Side-chain swaps in a minibinder against a phage protein

A tyrosine on one of the phage protein's helices stood at the center of the binding site, where side chains from the second and third helices of a 92-residue minibinder closed around it.

Target sequence: MSTKKVFTAEEAEEIGEKLGIKWDKFDVEQFRMGLDVELEHGTVDPNTNVTNDDPLTTGKIALAHLNEFPDYYTRLYAMEEEAEKVWEGK

Starting binder: SEEEEARRRLRRVLEMIRELIRILEENAARMDREELAIELDHLRREERIVEFILEHGGLESYIRALENAEPMLEYHIPKVIRMLREARRRAQ

The two are predicted to dock like this:
């Protein structure tokens, strides 16, 4: 199970600038990863649609997590990567 | 053995994730719908990953999973406790 890559680094930087991110606690790539993860709370699943795919709303969710735990998405991706390695070794 | 100890620790992490999910599900009617949906999705995603690694992995996979899952759980626990306190306040 893997998060789909949707946002580019440039797009993430633009969204982050609009949200006032100063890039002092986490970098653009950690925010970009968060944007991809939090897209799953958009129109992809009507039962969990929080954001209606709005980039700024999606970004606010990611920012809230990153302000509390800057490594959150890095660790989530590391776990997903480990599961993929286990799957491929089957 | 090292592997048995790592597996037991990871299974305990899984049990704690499941307990957080149960707390959210039991109190869902009194929680903010958007916050609930986001937190449940994250916990269920993490649950599926840990379950898979427990079922199919070995020592190295257990150690890698623990390195990431334990810090993530330490983030989730106070968040879910806060959500539960808010839910109980609304029930008073």
């Amino acid at each position: 199970m893997s998060t789909k890559k949707v946002f580019t680094a440039e797009e993430a930087e633009e969204i982050g600038e609009k949200l006032g991110i100063k890039w002092d606690k986490f970098d653009v790539e950690q925010f970009r990863m968060g944007l991809d993860v939090e897209l799953e709370h958009g129109t992809v699943d009507p039962n969990t649609n929080v954001t209606n795919d709005d980039p700024l709303t999606t970004g606010k969710i990611a920012l809230a997590h990153l302000n509390e735990f800057p490594d959150y998405y890095t660790r989530l991706y590391a776990m997903e990567e480990e599961a993929e390695k286990v799957w491929e070794g089957k | 053995s090292e592997e048995e100890e790592a597996r037991r620790r990871l299974r305990r992490v899984l049990e704690m994730i499941r307990e957080l999910i149960r707390i959210l599900e039991e109190n869902a009617a009194r929680m903010d719908r958007e916050e609930l949906a986001i937190e449940l999705d994250h916990l269920r995603r993490e649950e599926r990953i840990v379950e898979f690694i427990l079922e199919h992995g070995g020592l190295e996979s257990y150690i890698r999973a623990l390195e990431n899952a334990e810090p993530m759980l330490e983030y989730h626990i106070p968040k879910v406790i806060r959500m539960l306190r808010e839910a109980r306040r609304r029930a008073q």

All structures and binding effects described here were predicted by computer, and none was measured in a laboratory. That tyrosine, target Tyr72, lay between a patch around His41 and Val50 and a helical stretch bearing Arg75, Met79 and Glu82. Each design was compared with its parent, the best design up to that point, and swaps were carried forward only when a design became the new parent.

1. R48M replaced an arginine on the binder's second helix that only grazed target Met1. Predicted affinity was essentially unchanged. The methionine found no lasting partner, and binder Arg45 lost its salt bridge to target Glu40. Position 48 probably contributed little.

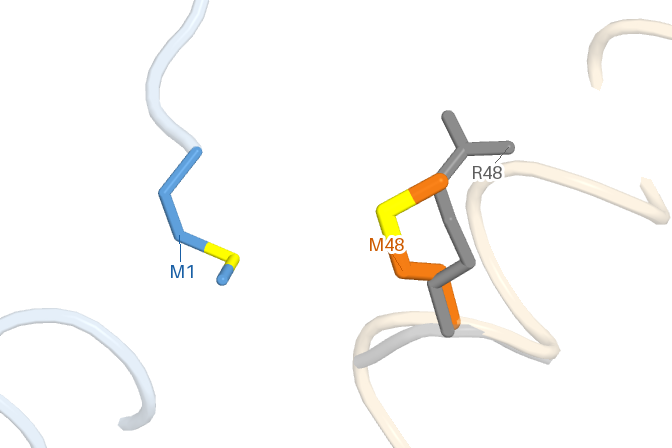
R48M beside target Met1, with the old side chain gray, the new one orange and the target blue. Here and below, any dashes link polar atoms that lie close in one sampled model; a bond that most other predictions lack is treated as absent in the text.

2. N68Q lengthened a third-helix asparagine that hydrogen-bonded to target Arg75 and rested against Arg75 and Met79. The design was predicted to bind about as well as the parent. Glutamine kept these contacts and also reached target Ala78, so either amide seemed to serve.

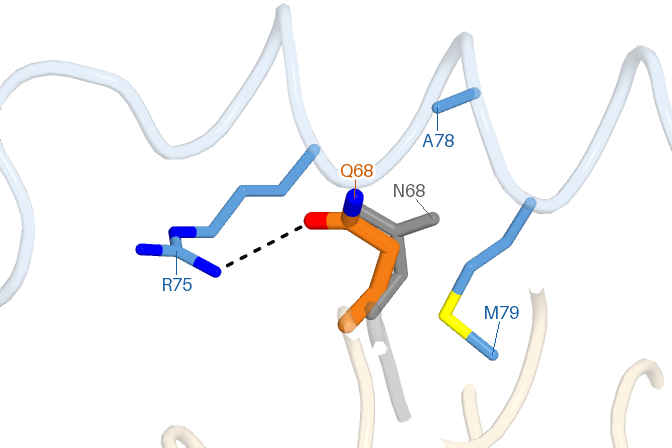
N68Q with target Arg75, Ala78 and Met79.

3. I49W put tryptophan in place of a second-helix isoleucine lying against target Met79 and Glu80. Predicted affinity decreased. The tryptophan touched Met79 and hydrogen-bonded to its backbone but lost Glu80, suggesting that the broad ring fitted less well than a compact aliphatic group.

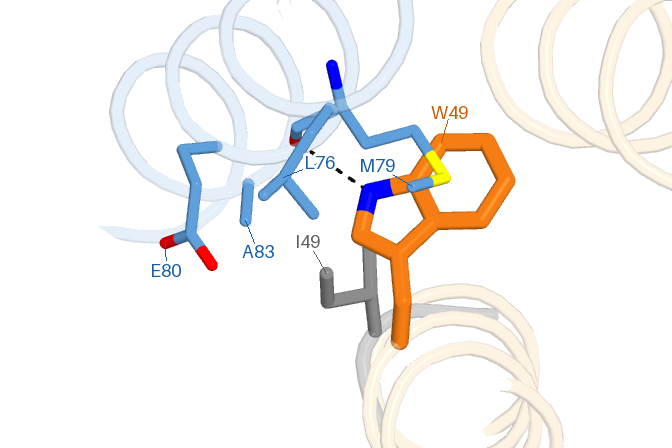
I49W with target Leu76, Met79, Glu80 and Ala83.

4. S61Y replaced a third-helix serine that sat against target Glu82 and hydrogen-bonded to it. This design was predicted to bind far worse. Tyrosine lay against target Lys85 and Val86 instead. Its ring was probably too large to put a hydroxyl where serine had met the carboxylate.

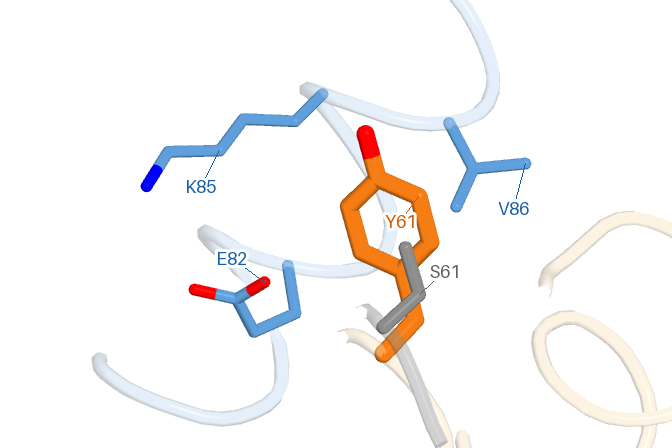
S61Y with target Glu82, Lys85 and Val86.

5. N68Y exchanged the binder asparagine that touched target Met79 and hydrogen-bonded to Arg75 for an aromatic residue. Predicted binding weakened. Tyrosine still touched both residues but made no hydrogen bond. Since glutamine had kept that bond at no cost, its loss was a likely cause.

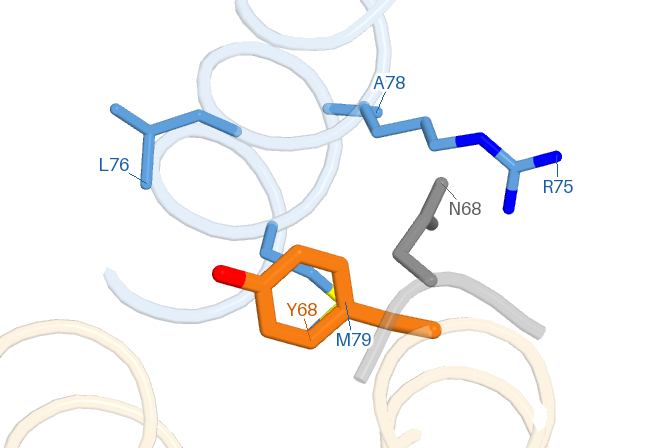
N68Y with target Arg75, Leu76, Ala78 and Met79.

6. A37Q extended a second-helix alanine that scarcely reached target His41. Predicted affinity increased, and this design became the parent. Glutamine lay against Thr48 and Val50 in a target loop, while binder His42 gained hydrogen bonds to target His41 and His65. The longer side chain apparently spanned a gap that a methyl group had left open.

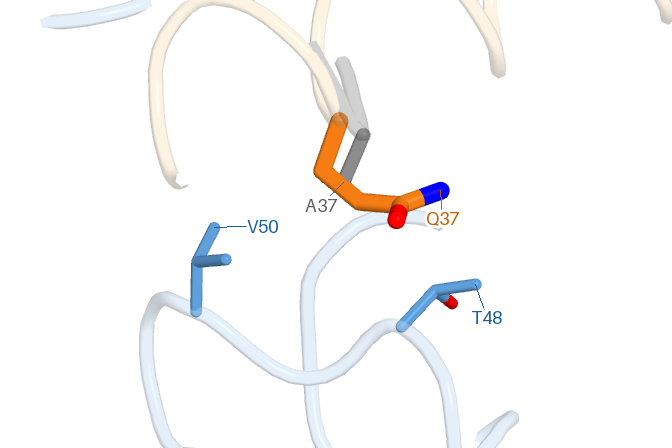
A37Q with target Thr48 and Val50.

7. Y75H changed a third-helix tyrosine nestled among target His65, Glu68, Phe69 and Tyr72. The design was predicted to bind worse. Histidine retained only Phe69 and Tyr72, and binder Arg64 came near the like charge of target Lys85. The smaller, more polar ring probably covered this patch less well.

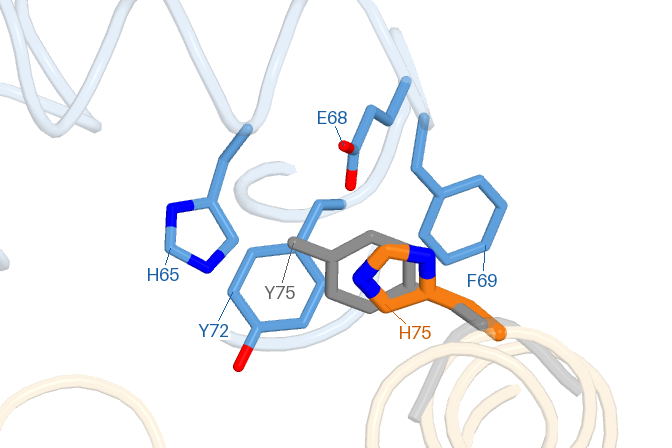
Y75H with target His65, Glu68, Phe69 and Tyr72.

8. I38H, H42Y and R48V altered the second helix together. Binder Ile38 had touched target His41, Val50 and Ile61; binder His42 had hydrogen-bonded to target Glu38, His41, His65 and Tyr72; and binder Arg48 had brushed target Met1. Predicted affinity fell sharply. The binder could not be placed reliably, so no new contacts could explain the result. A polar group on a hydrophobic patch or a bulky ring in a hydrogen-bond network might have been responsible.

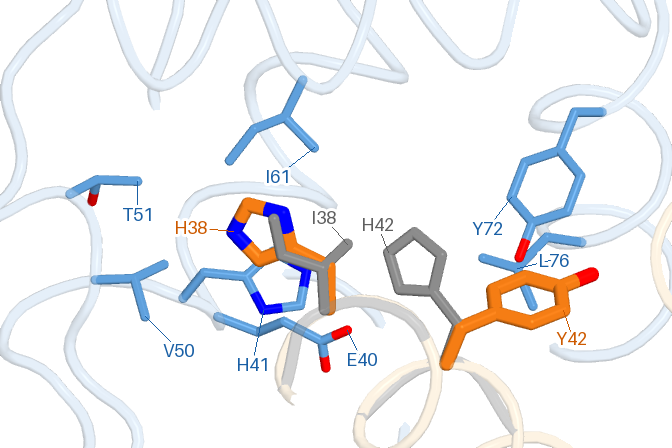
H42Y and I38H, laid onto the parent's pose, near target His41, Val50, Ile61 and Tyr72.

9. V50M, H56E and S61N came as a set. In the binder, Val50 had skimmed target Met79, His56 had leaned on target Lys90, and Ser61 had hydrogen-bonded to target Glu82. Much weaker binding was predicted, and the arrangement of the complex was uncertain. S61Y had suggested little room at position 61, but this design alone could not assign blame.

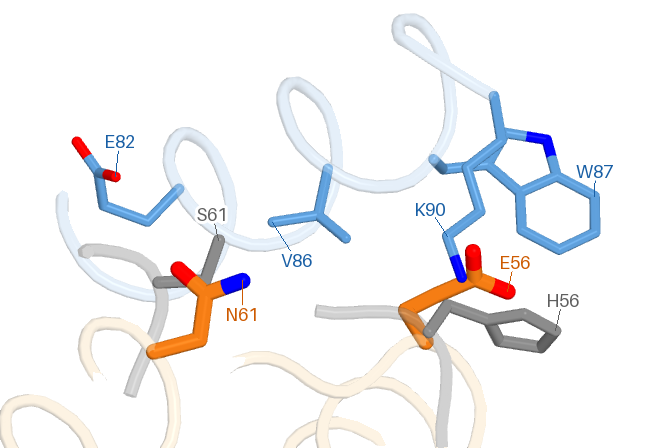
H56E and S61N with target Glu82, Val86, Trp87 and Lys90.

10. E46A, I49L and S61A replaced the binder glutamate hydrogen-bonded to target Tyr72, the isoleucine on target Met79 and the serine hydrogen-bonded to target Glu82. Predicted affinity decreased. Both bonds disappeared, and binder Gln37 lost contact with target Val50. These losses plausibly outweighed leucine's contacts with target Met1, Met79 and Glu80 and a new bond from binder His76 to Tyr72.

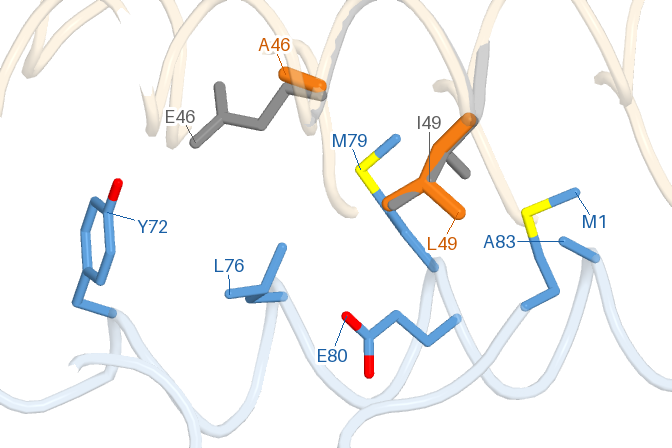
I49L and E46A with target Met1, Tyr72, Met79 and Glu80.

11. H56E, now alone, changed the second-helix histidine resting on target Lys90. Predicted binding held steady. Glutamate kept the contact and added a salt bridge, which may have been worth little at the rim of the site, where water competes for charges.

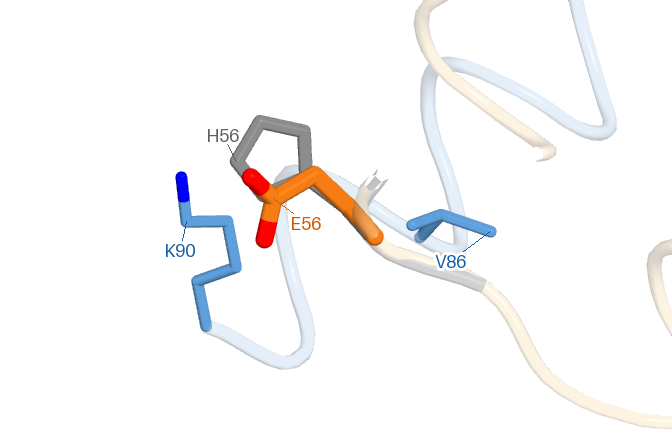
H56E with target Val86 and Lys90.

12. M72I swapped a third-helix methionine that lay across target Tyr72, Arg75 and Leu76. The design was predicted to bind better and became the parent. Isoleucine kept Tyr72 and Arg75 but not Leu76. Binder Lys79 gained a hydrogen bond to target His65, and binder Arg82 a salt bridge to target Glu68. The stiffer, branched side chain may have seated the helix more favorably.

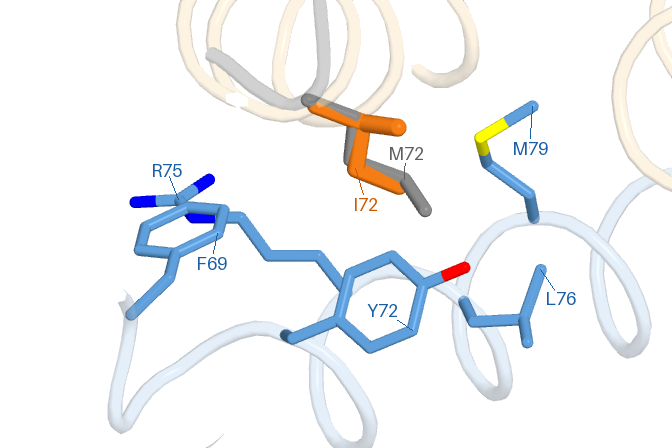
M72I with target Phe69, Tyr72, Arg75 and Leu76.

13. I38V, R45Q and H56S shortened three second-helix side chains. Ile38 had touched target His41, Val50 and Ile61, and His56 had hydrogen-bonded to target Lys90. Arg45 had formed salt bridges with target Glu40 and Glu80, bonded to Thr3 and touched Leu76. The combination was predicted to bind worse. Valine lost His41, serine lost Lys90, and glutamine kept only Leu76 and a hydrogen bond to Glu80. Several modest losses may have added up.

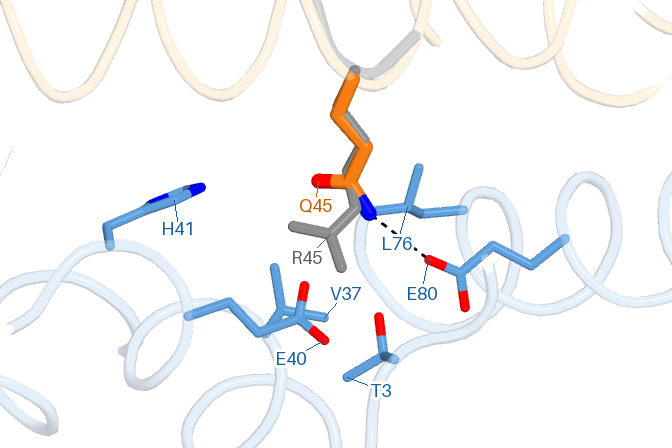
R45Q with target Thr3, Glu40, Leu76 and Glu80.

14. E67Y replaced a third-helix glutamate whose backbone hydrogen-bonded to target Arg75. There was no appreciable change in predicted affinity. Tyrosine kept the bond, presumably because a main-chain contact depends little on the side chain.

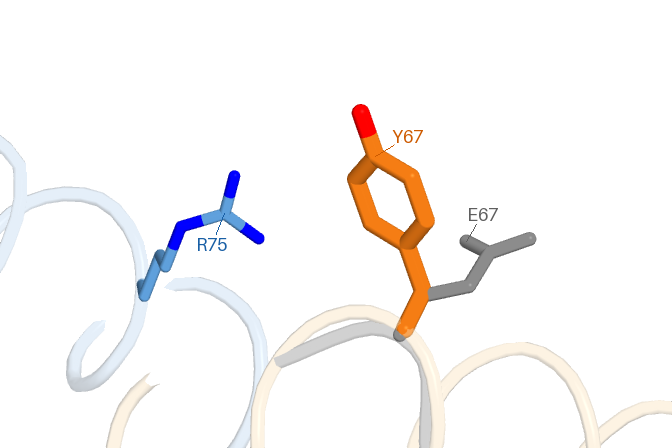
E67Y with target Arg75.

15. E34V, D41Y and Y75F were made together. Binder Glu34 had touched target Val50. Binder Asp41 had hydrogen-bonded to target His41 and touched Thr48, but sat near the like charge of Glu40. Binder Tyr75 had contacted target His65, Glu68, Phe69 and Tyr72. Predicted affinity increased, and all three swaps passed into the new parent. Valine and phenylalanine kept their predecessors' partners, the new tyrosine lay against Glu40 and His41, and binder Gln37 bonded to the backbone of target Thr48. Relief of charge repulsion and a better hydrophobic match were plausible reasons, though no swap was tested alone.

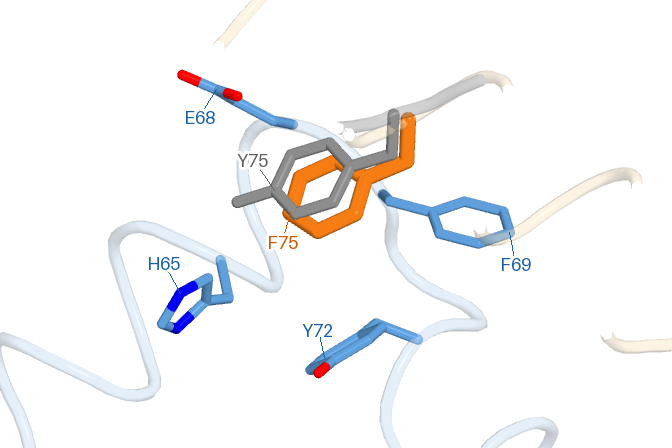
Y75F with target His65, Glu68, Phe69 and Tyr72.

16. V50M, by itself, lengthened the binder valine that only brushed target Met79. The design was predicted to bind much like its parent. Methionine made no closer contact. With H56E also neutral alone, S61N became the likeliest cause of the loss in design 9, although the parents differed and swaps can interact.

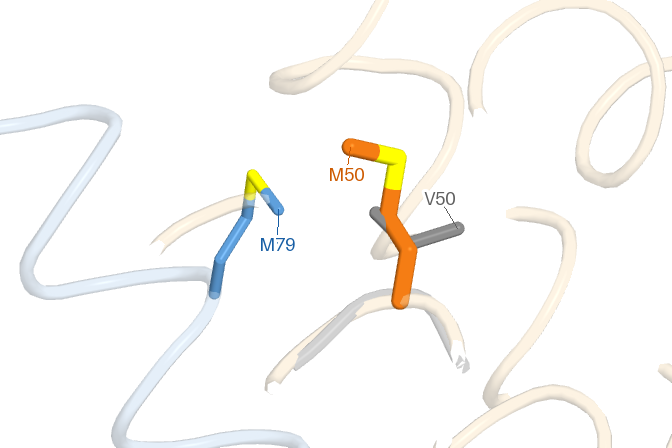
V50M with target Met79.

17. R45H, E46L and I72D changed the middle of the interface. Binder Arg45 had bonded to target Thr3 and paired with Glu80, binder Glu46 had hydrogen-bonded to target Tyr72, and binder Ile72 had rested on Tyr72 and Arg75. Predicted affinity dropped steeply. Histidine hydrogen-bonded to Glu80 and leucine touched target Met79, but aspartate hardly reached the target, and binder Ser61 lost its bond to target Glu82. A charge in place of hydrophobic packing was a likely contributor, though its effect was not isolated.

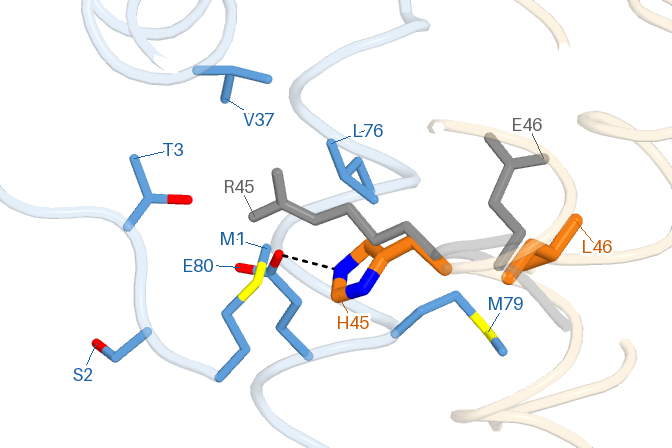
R45H and E46L with target Thr3, Leu76, Met79 and Glu80.

18. I72Q put a neutral amide in place of the binder isoleucine on target Tyr72 and Arg75. This design was predicted to bind far worse. Glutamine still touched Arg75 but traded packing against Tyr72 for a hydrogen bond to its backbone, and binder Lys79 lost its bond to target His65. The position appeared to need a hydrophobic side chain, for which an added polar bond was no substitute.

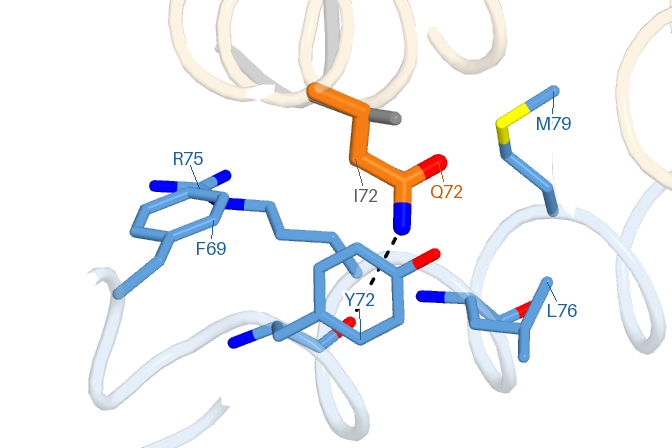
I72Q with target Phe69, Tyr72, Arg75 and Leu76.

19. R45Q, this time alone, replaced the binder arginine that hydrogen-bonded to target Thr3 and formed a salt bridge with Glu80. Predicted affinity stayed about level. Glutamine hydrogen-bonded to Glu80, suggesting that a neutral donor sufficed. That pointed toward I38V or H56S in design 13, although Arg45 had made additional contacts in that earlier parent.

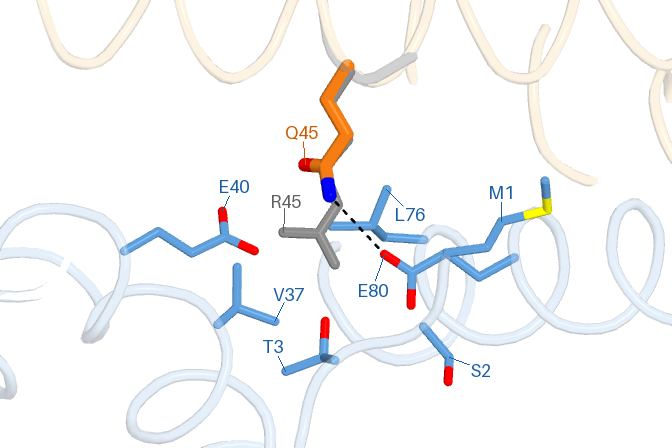
R45Q with target Thr3, Glu40, Leu76 and Glu80.

The best design overall was design 15, which carried E34V, A37Q, D41Y, M72I and Y75F and was predicted to bind far better than the starting binder.

Final binder: SEEEEARRRLRRVLEMIRELIRILEENAARMDRVELQIELYHLRREERIVEFILEHGGLESYIRALENAEPILEFHIPKVIRMLREARRRAQ

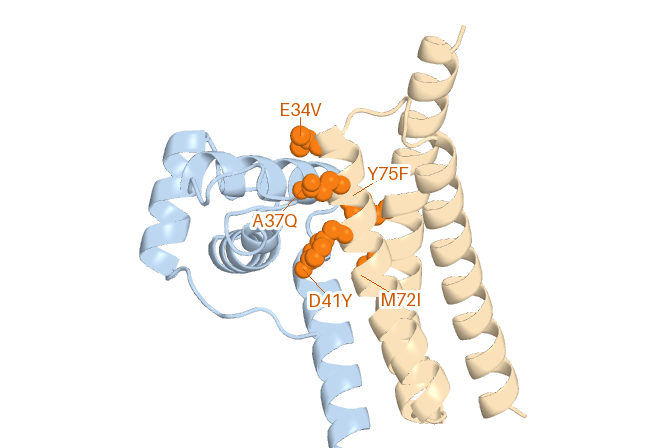
The final complex, with the target pale blue, the binder pale orange and the side chains that differ from the start shown as orange spheres.

Around target Tyr72, the predictions favored hydrophobic packing: isoleucine at binder position 72 and a phenylalanine or tyrosine ring at 75, with binder His42 and Glu46 retained as hydrogen-bond partners. Near the target's Thr48 and Val50 loop, they favored glutamine at binder position 37 and, as part of a combined change, valine at 34 and tyrosine at 41, alongside the original Ile38. Along the target helix from Arg75 to Glu82, they favored an amide at binder position 68, a compact aliphatic residue at 49, serine at 61, and either arginine or glutamine at 45. Binder Phe52 and Ile53 covered the far end of that helix but were never varied.

Single swaps at binder positions 48, 50, 56 and 67 made little predicted difference. The predictions disfavored bulky rings at 49, 61 and 68, histidine at 75 and polar side chains at 72, and they suggested, less directly, keeping acidic residues away from target Glu40.